How does a small protein grip a surface where oily side chains are interspersed with charges of both signs? Covering the oily patches is favorable, but any charge that loses its surrounding water needs a partner in return. That is the problem posed by this site on a DUF6415 family natural product biosynthesis protein from Streptomyces.

Target sequence: MSAAQQTRATAEMVRDSDLALSLISRHDIAGAEAGEVRERLRGHVNALLVPASTFADSLADSRAKDIAQATVEHARRVAEEREGDPEATLRLLAKSVTLLLRYASDERRRQAT

The starting design is a helical minibinder of 84 residues: DDLLELFKDNPEAQEFLKEAIKELLDEVENSKEDNAEKVAKIVVFKLIKKSEKSNNEALPAAAYLLAKQMGEYKKELKKKEAKQ

Predicted complex (target, then binder):
């Protein structure tokens, strides 16, 4: 994947996270748009799991590693859950994508060295 | 215990955990649900709702780890009761 493609993918994930929070602030969570954003965010979490997990596993400090691994596992569970409250799920997916994007970005930087 | 030590450099996470333990321990002990994984799922979503407005990056990990501990605590509590 080229650097331009990676930048576009990251921008789409950030856009969808911001859109989710905007939908929540307007109480617009029952409609088709919120459902579509929720599904796209699940896809984003799933796409980020491997690079984020790889970064978490690479951490030398055991405390930092434990926290990062728990963050990734939390995101995995949020993405897997289908029976949760729709607003809570949307908010949690947006937060998870933001966190995992940082881990995935750090992993790309680590591998470039 | 060990969990509070894990987050010792994050005062907001420590306060979150202390409050959560106080609020949820009795609920977990009195819950009809006794499967550790199911208890953990219920607890994680309650803790995440409690933390949803915070920007502190440690709170999702703290919520997950506490919920896992409460699920294991409930399992051990039921095992102890079955032996009595």
């Amino acid at each position: 994947m080229s650097a331009a493609q990676q930048t576009r993918a990251t921008a789409e994930m950030v856009r969808d996270s911001d859109l989710a929070l905007s939908l929540i602030s307007r109480h617009d969570i029952a409609g088709a748009e919120a459902g579509e954003v929720r599904e796209r965010l699940r896809g984003h979490v799933n796409a980020l799991l491997v690079p984020a997990s790889t970064f978490a596993d690479s951490l030398a400090d055991s405390r930092a590693k434990d926290i990062a691994q728990a963050t990734v596992e939390h995101a995995r569970r949020v993405a897997e859950e289908r029976e949760g409250d729709p607003e809570a799920t949307l908010r949690l997916l947006a937060k998870s994508v933001t966190l995992l994007l940082r881990y995935a970005s750090d992993e790309r930087r680590r591998q470039a060295t | 215990d060990d969990l509070l030590e894990l987050f010792k450099d994050n005062p907001e996470a420590q306060e979150f955990l202390k409050e959560a333990i106080k609020e949820l321990l009795d609920e977990v002990e009195n819950s009809k649900e006794d499967n550790a994984e199911k208890v953990a799922k219920i607890v994680v979503f309650k803790l995440i709702k409690k933390s949803e407005k915070s920007n502190n990056e440690a709170l999702p990990a703290a919520a997950y780890l506490l919920a896992k501990q409460m699920g294991e605590y409930k399992k051990e509590l039921k095992k102890k009761e079955a032996k009595q």

All structures here are modeled, and every effect on binding is a prediction, not a measurement. Each variant is built on the baseline, the best design so far, and compared with it. The first baseline is the starting design, which cannot be placed reliably on the target, so its contacts are unknown.

## Variant 1: E57->Q

This swap turns a glutamate in the loop between binder helices 3 and 4 into its neutral amide counterpart. Predicted affinity falls, and the swap is dropped. The variant has no dependable placement either, but since the side chain keeps roughly its shape, the lost negative charge may be what matters.

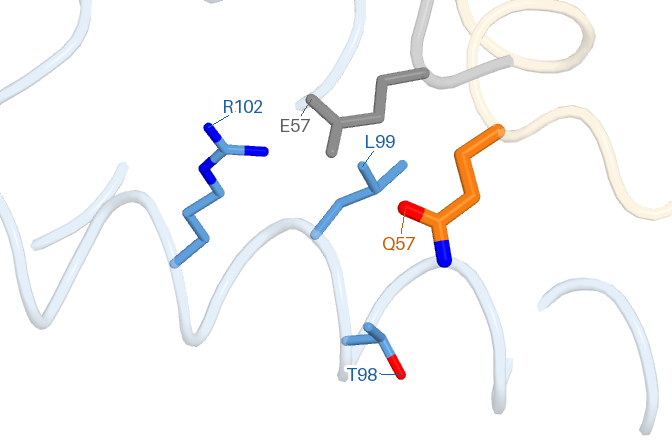
E57->Q, with the old side chain in gray, the new one in orange, and target residues T98, L99 and R102 in blue. In every panel, a dashed line is a polar contact in that particular model; some don't hold up in repeat predictions, and the text doesn't count them.

## Variant 2: E37->D/F45->S

In binder helix 3, an acid is shortened and an aromatic ring gives way to a small polar group. The pair ranks lower than the baseline. No trustworthy contacts are available to explain this, and although losing phenylalanine removes considerable nonpolar surface, either swap could be responsible.

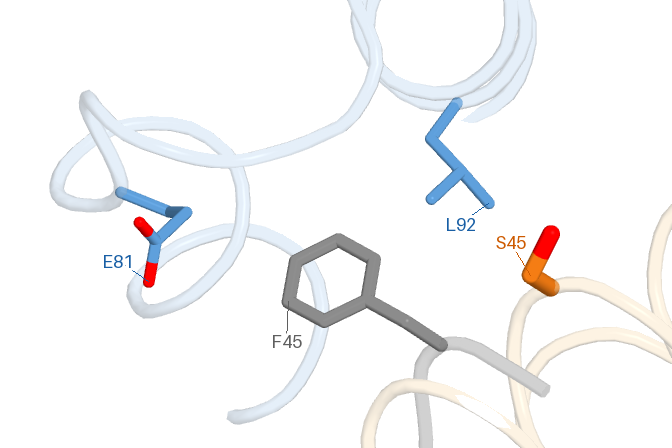
F45->S, shown with target residues E81 and L92.

## Variant 3: D9->W/I48->S

An aspartate in a binder loop becomes a bulky tryptophan, while an isoleucine in helix 3 becomes serine. Together they are expected to hurt, so the starting design remains the baseline. The binder's position is still uncertain, which leaves the cause open.

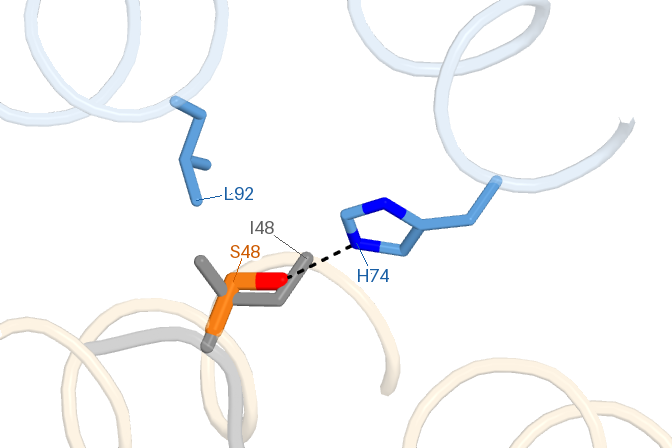
I48->S beside target residues H74 and L92.

## Variant 4: V44->R/E52->S

Two turns apart on binder helix 3, one swap adds a positive charge and the other removes a negative one. Predicted affinity rises sharply, and both enter the baseline.

The binder now has a well-defined place on the target. Its R44 forms a salt bridge with target E81 and lies against target R77, despite their like charges. Its S52 rests on target A88 and L92 and makes a backbone hydrogen bond to target K95. Arginine plausibly supplies an anchor while serine spares a nonpolar patch from a buried acid, but their contributions cannot be separated.

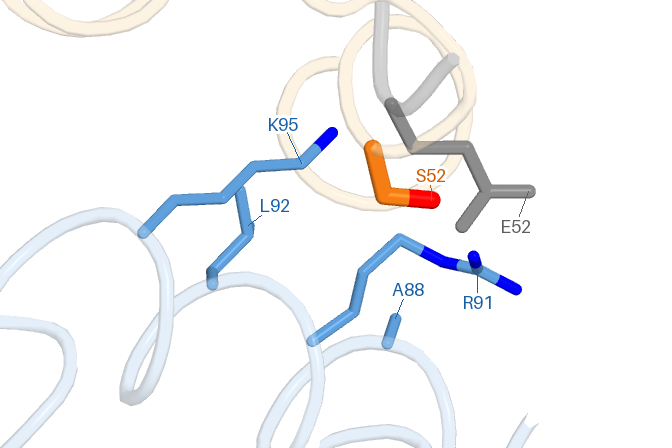
E52->S among target residues A88, R91, L92 and K95.

## Variant 5: D9->W/Y64->Q

In the new baseline, binder D9 forms a salt bridge with target R63, and Y64 on binder helix 4 lies across target A70, E73, H74 and R77. Replacing both is predicted to be very harmful. The model no longer settles on a binding position, perhaps because a charge pair and a broad aromatic contact disappear together.

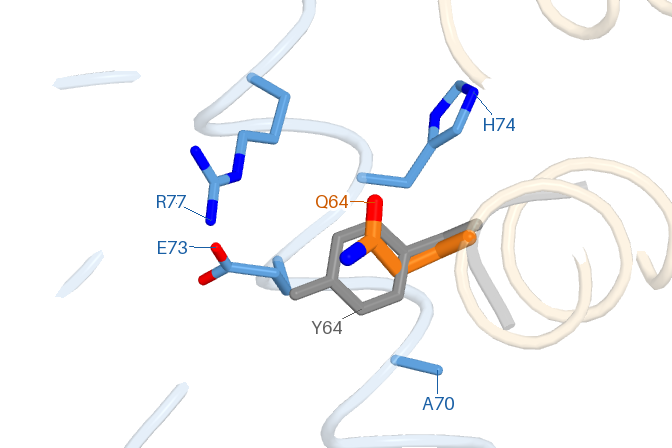
Y64->Q with target residues A70, E73, H74 and R77.

## Variant 6: I48->A

I48 in binder helix 3 presses against target A88 and L92, and this swap trims it to a methyl group. The variant is predicted to bind much more tightly and becomes the baseline.

A48 only grazes those same residues, and binder Y64 loses its contact with target R77, so the contacts alone do not explain the gain. One possibility is that isoleucine crowds the interface and alanine lets the helix settle. Serine, tried here in variant 3, is also small, but it is polar, favors helices less, and came with another swap on a different baseline.

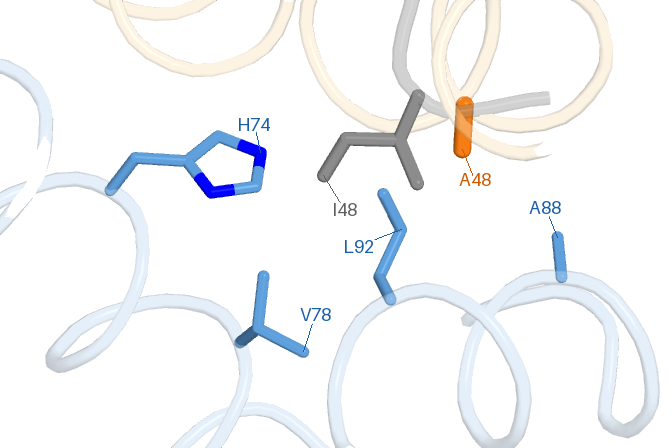
I48->A facing target residues H74, V78, A88 and L92.

## Variant 7: K41->Y

K41 reaches from binder helix 3 to a target loop, leaning on E81 and forming a salt bridge with E83. With tyrosine in its place, the design ranks far lower.

The ring still meets target E81, but the salt bridge is gone. Binder F45 also loses touch with target E81, and binder A61 with target I67, although binder S52 picks up a backbone hydrogen bond to target K95. This acidic loop seems to need a positive partner more than an extra ring.

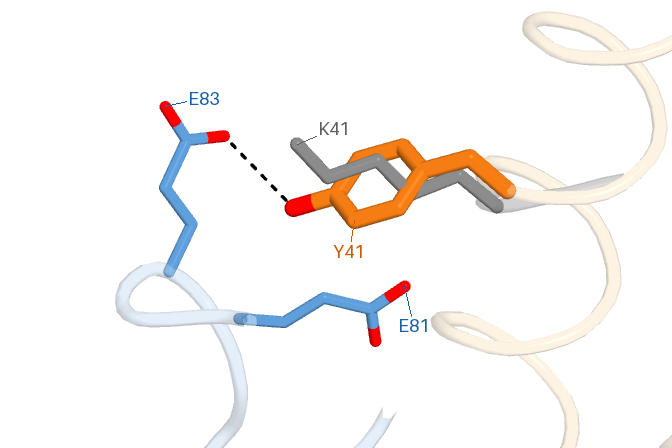
K41->Y next to target residues E81 and E83.

## Variant 8: P60->F

P60, near the start of binder helix 4, sits against target H74. Swapping it for phenylalanine makes predicted affinity fall steeply, and no reliable complex emerges. The large ring may not fit, or the binder may depend on proline's rigidity to shape the beginning of this helix.

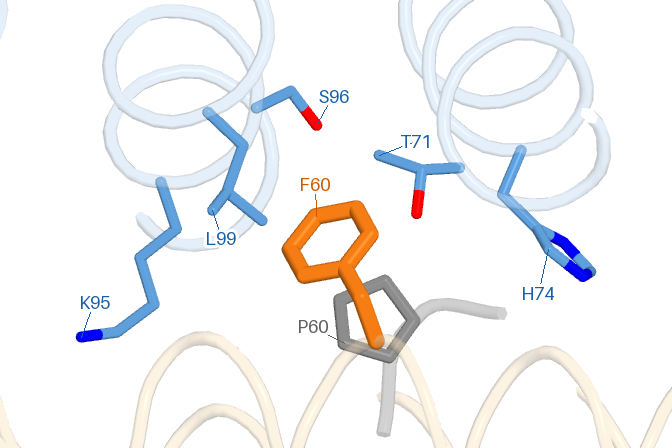
P60->F with target residues T71, H74, K95, S96 and L99.

## Variant 9: S52->K

Binder S52, which now nestles against target A88, R91 and L92, is exchanged for a long, positive lysine. The swap is expected to hurt badly. K52 makes a backbone hydrogen bond to target R91 but loses serine's close packing. Since glutamate also occupied this position in lower-ranked designs, the spot probably suits a small, neutral residue better than a long one of either charge.

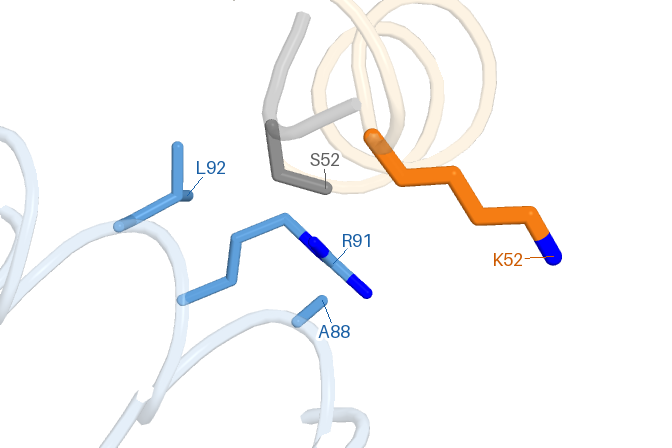
S52->K beside target residues A88, R91 and L92.

## Variant 10: K53->D/A61->Y

K53 in binder helix 3 only brushes target R91, whereas A61 in helix 4 is tucked against target I67 and A70. Reversing the charge of one and enlarging the other gives a design predicted to bind much more weakly. Its placement becomes uncertain. Tyrosine could well overfill the space that alanine occupies, though the charge reversal may contribute too.

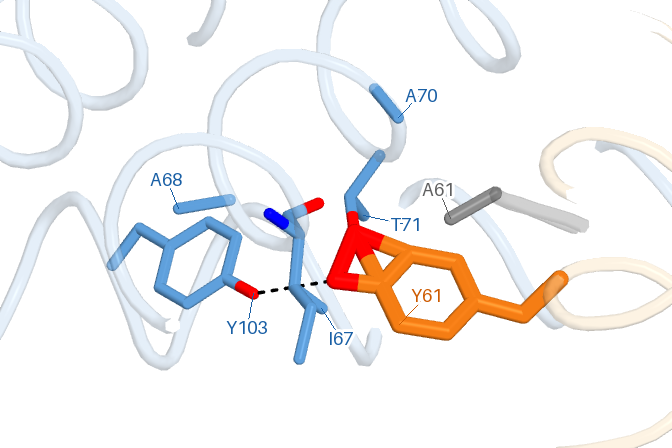
A61->Y among target residues I67, A68, A70, T71 and Y103.

## Variant 11: K41->N/P60->S

Small polar residues replace binder K41, which engages target E81 and E83, and binder P60, which meets target H74. The combination ranks far below the baseline and yields no clear binding arrangement. Asparagine, like tyrosine before it, cannot supply lysine's charge, and serine lacks proline's rigid ring. Either loss could account for the result.

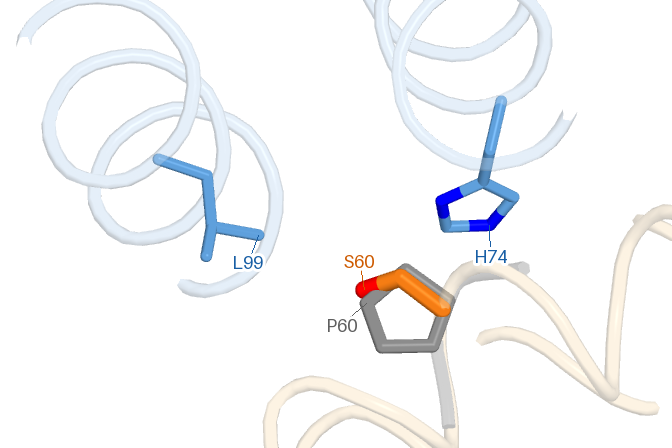
P60->S near target residues H74 and L99.

## Variant 12: K8->Q/K49->H

K8, in a binder loop, lies against the similarly charged target R63, while K49 in helix 3 contacts target D85. Changing both lysines is predicted to be harmful, and the baseline stands.

Q8 keeps the R63 contact without the repulsion, but H49 leaves D85 and only skims target A88. Elsewhere, binder S52 gains a backbone hydrogen bond to target K95, and binder Y64 regains target R77. Removing a positive charge beside D85 may outweigh these apparent benefits, although the pair does not isolate that effect.

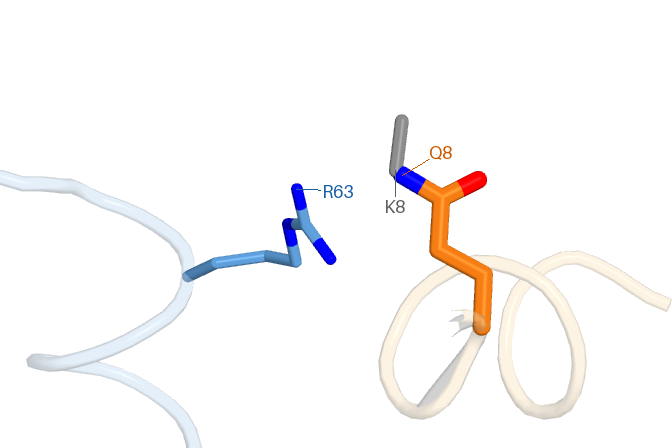
K8->Q alongside target residue R63.

## Variant 13: R44->L/E57->V

Binder R44 pairs with target E81 and leans on R77, while binder E57 pairs with target R102 and rests on L99. When both become nonpolar, predicted affinity falls a long way.

L44 makes only glancing contact with target H74 and R77, and V57 keeps L99 but has no salt bridge. Nearby, binder K41 stops packing against target E81 and shifts its salt bridge there from E83, and binder F45 also loses target E83. The likely lesson is that nonpolar surface cannot stand in for these charge pairs.

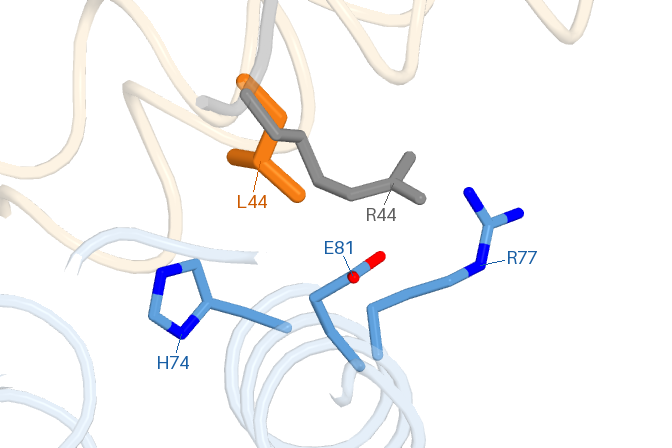
R44->L with target residues H74, R77 and E81.

## Variant 14: D1->M/S51->I

D1, at the binder's N terminus, has no lasting contact with the target, and S51 in helix 3 scarcely reaches target L92. With both made nonpolar, the design ranks higher, and the two swaps join the baseline.

M1 just grazes target D66, while I51 fits against target H74 and L92. The added packing at position 51 is the more plausible source of the gain, but neither swap is tested alone.

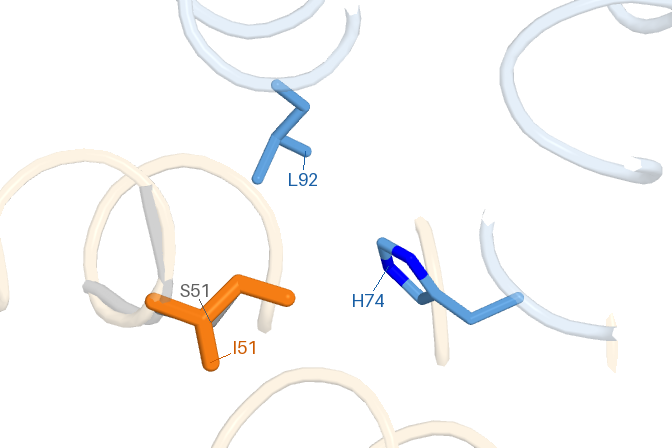
S51->I facing target residues H74 and L92.

## Variant 15: E57->I/Y64->R

In this baseline, binder E57 still contacts target L99 and R102, and binder Y64 spans target A70, E73, H74 and R77. The double swap is predicted to be strongly harmful, and the binder loses its defined position. Isoleucine cannot form the salt bridge with R102, while arginine replaces a flat ring with a positive charge near R77, so both are reasonable suspects.

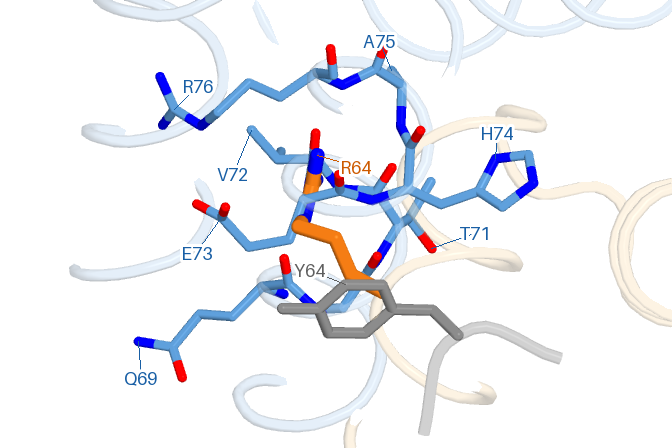
Y64->R, with the variant laid onto the earlier design's pose and target residues Q69 through R76 drawn.

## Variant 16: E57->D

This swap shortens the binder's acid beside target L99 and R102 by one carbon. It is predicted to be harmless, ranking about level with the baseline, which keeps E57. Aspartate preserves both the L99 contact and the R102 salt bridge. Given that every variant with a neutral residue here ranks lower, charge appears to matter more than exact length.

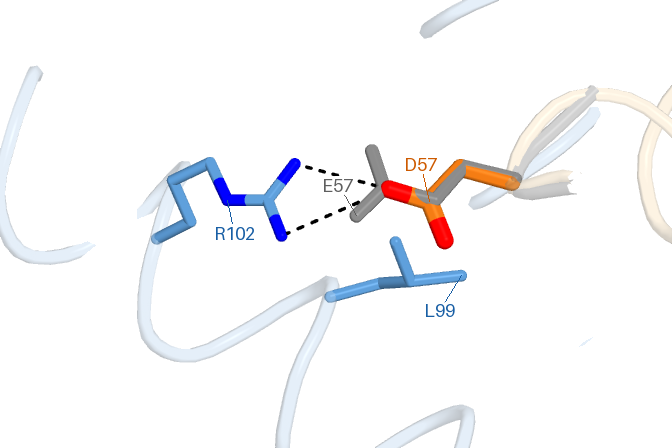
E57->D beside target residues L99 and R102.

## What this target wants

The best design overall is variant 14, which carries D1->M/V44->R/I48->A/S51->I/E52->S. It ranks far higher than the start, and its interface is modeled with confidence.

Final sequence: MDLLELFKDNPEAQEFLKEAIKELLDEVENSKEDNAEKVAKIVRFKLAKKISKSNNEALPAAAYLLAKQMGEYKKELKKKEAKQ

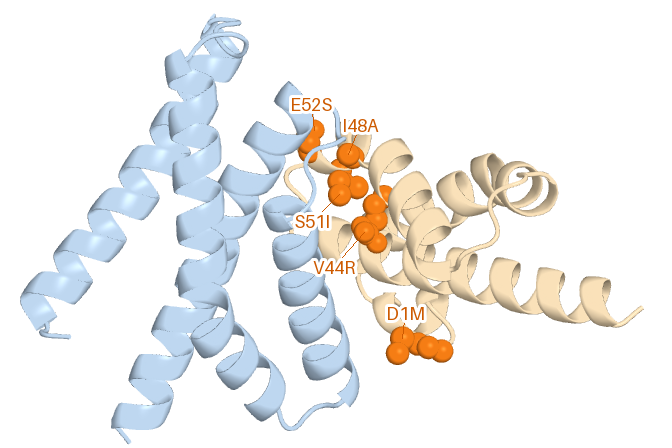
The whole final complex, with the target in pale blue, the binder in pale orange, and side chains that differ from the start as orange spheres.

The predictions favor a binder that matches the target's charges locally. Positive side chains at binder positions 41 and 44 meet the acidic loop at target E81 and E83, and an acid of either length at 57 meets target R102. Single swaps support the roles of 41 and 57, while the evidence for 44 comes from pairs. Binder D9, E37 and K49 also face opposite charges, at target R63, R77 and D85 respectively, though none is tested alone.

Between those charges, the predictions favor side chains sized to the space. Helix 3 does best with alanine at 48, a small neutral residue at 52 and, probably, a larger nonpolar one at 51, all around target L92, with F45 covering the neighboring target loop. Helix 4 lays P60, A61 and Y64 along the target helix from I67 to R77, and the untested L6 and F7 of helix 1 add cover for target I67.

The changes to avoid, going by these models, are neutralizing the salt bridges, putting bulky residues at binder positions 48, 52, 60 or 61, and giving up the rings at 45 and 64. The cautions for 45, 61 and 64 are the less certain ones, because they rest on paired swaps.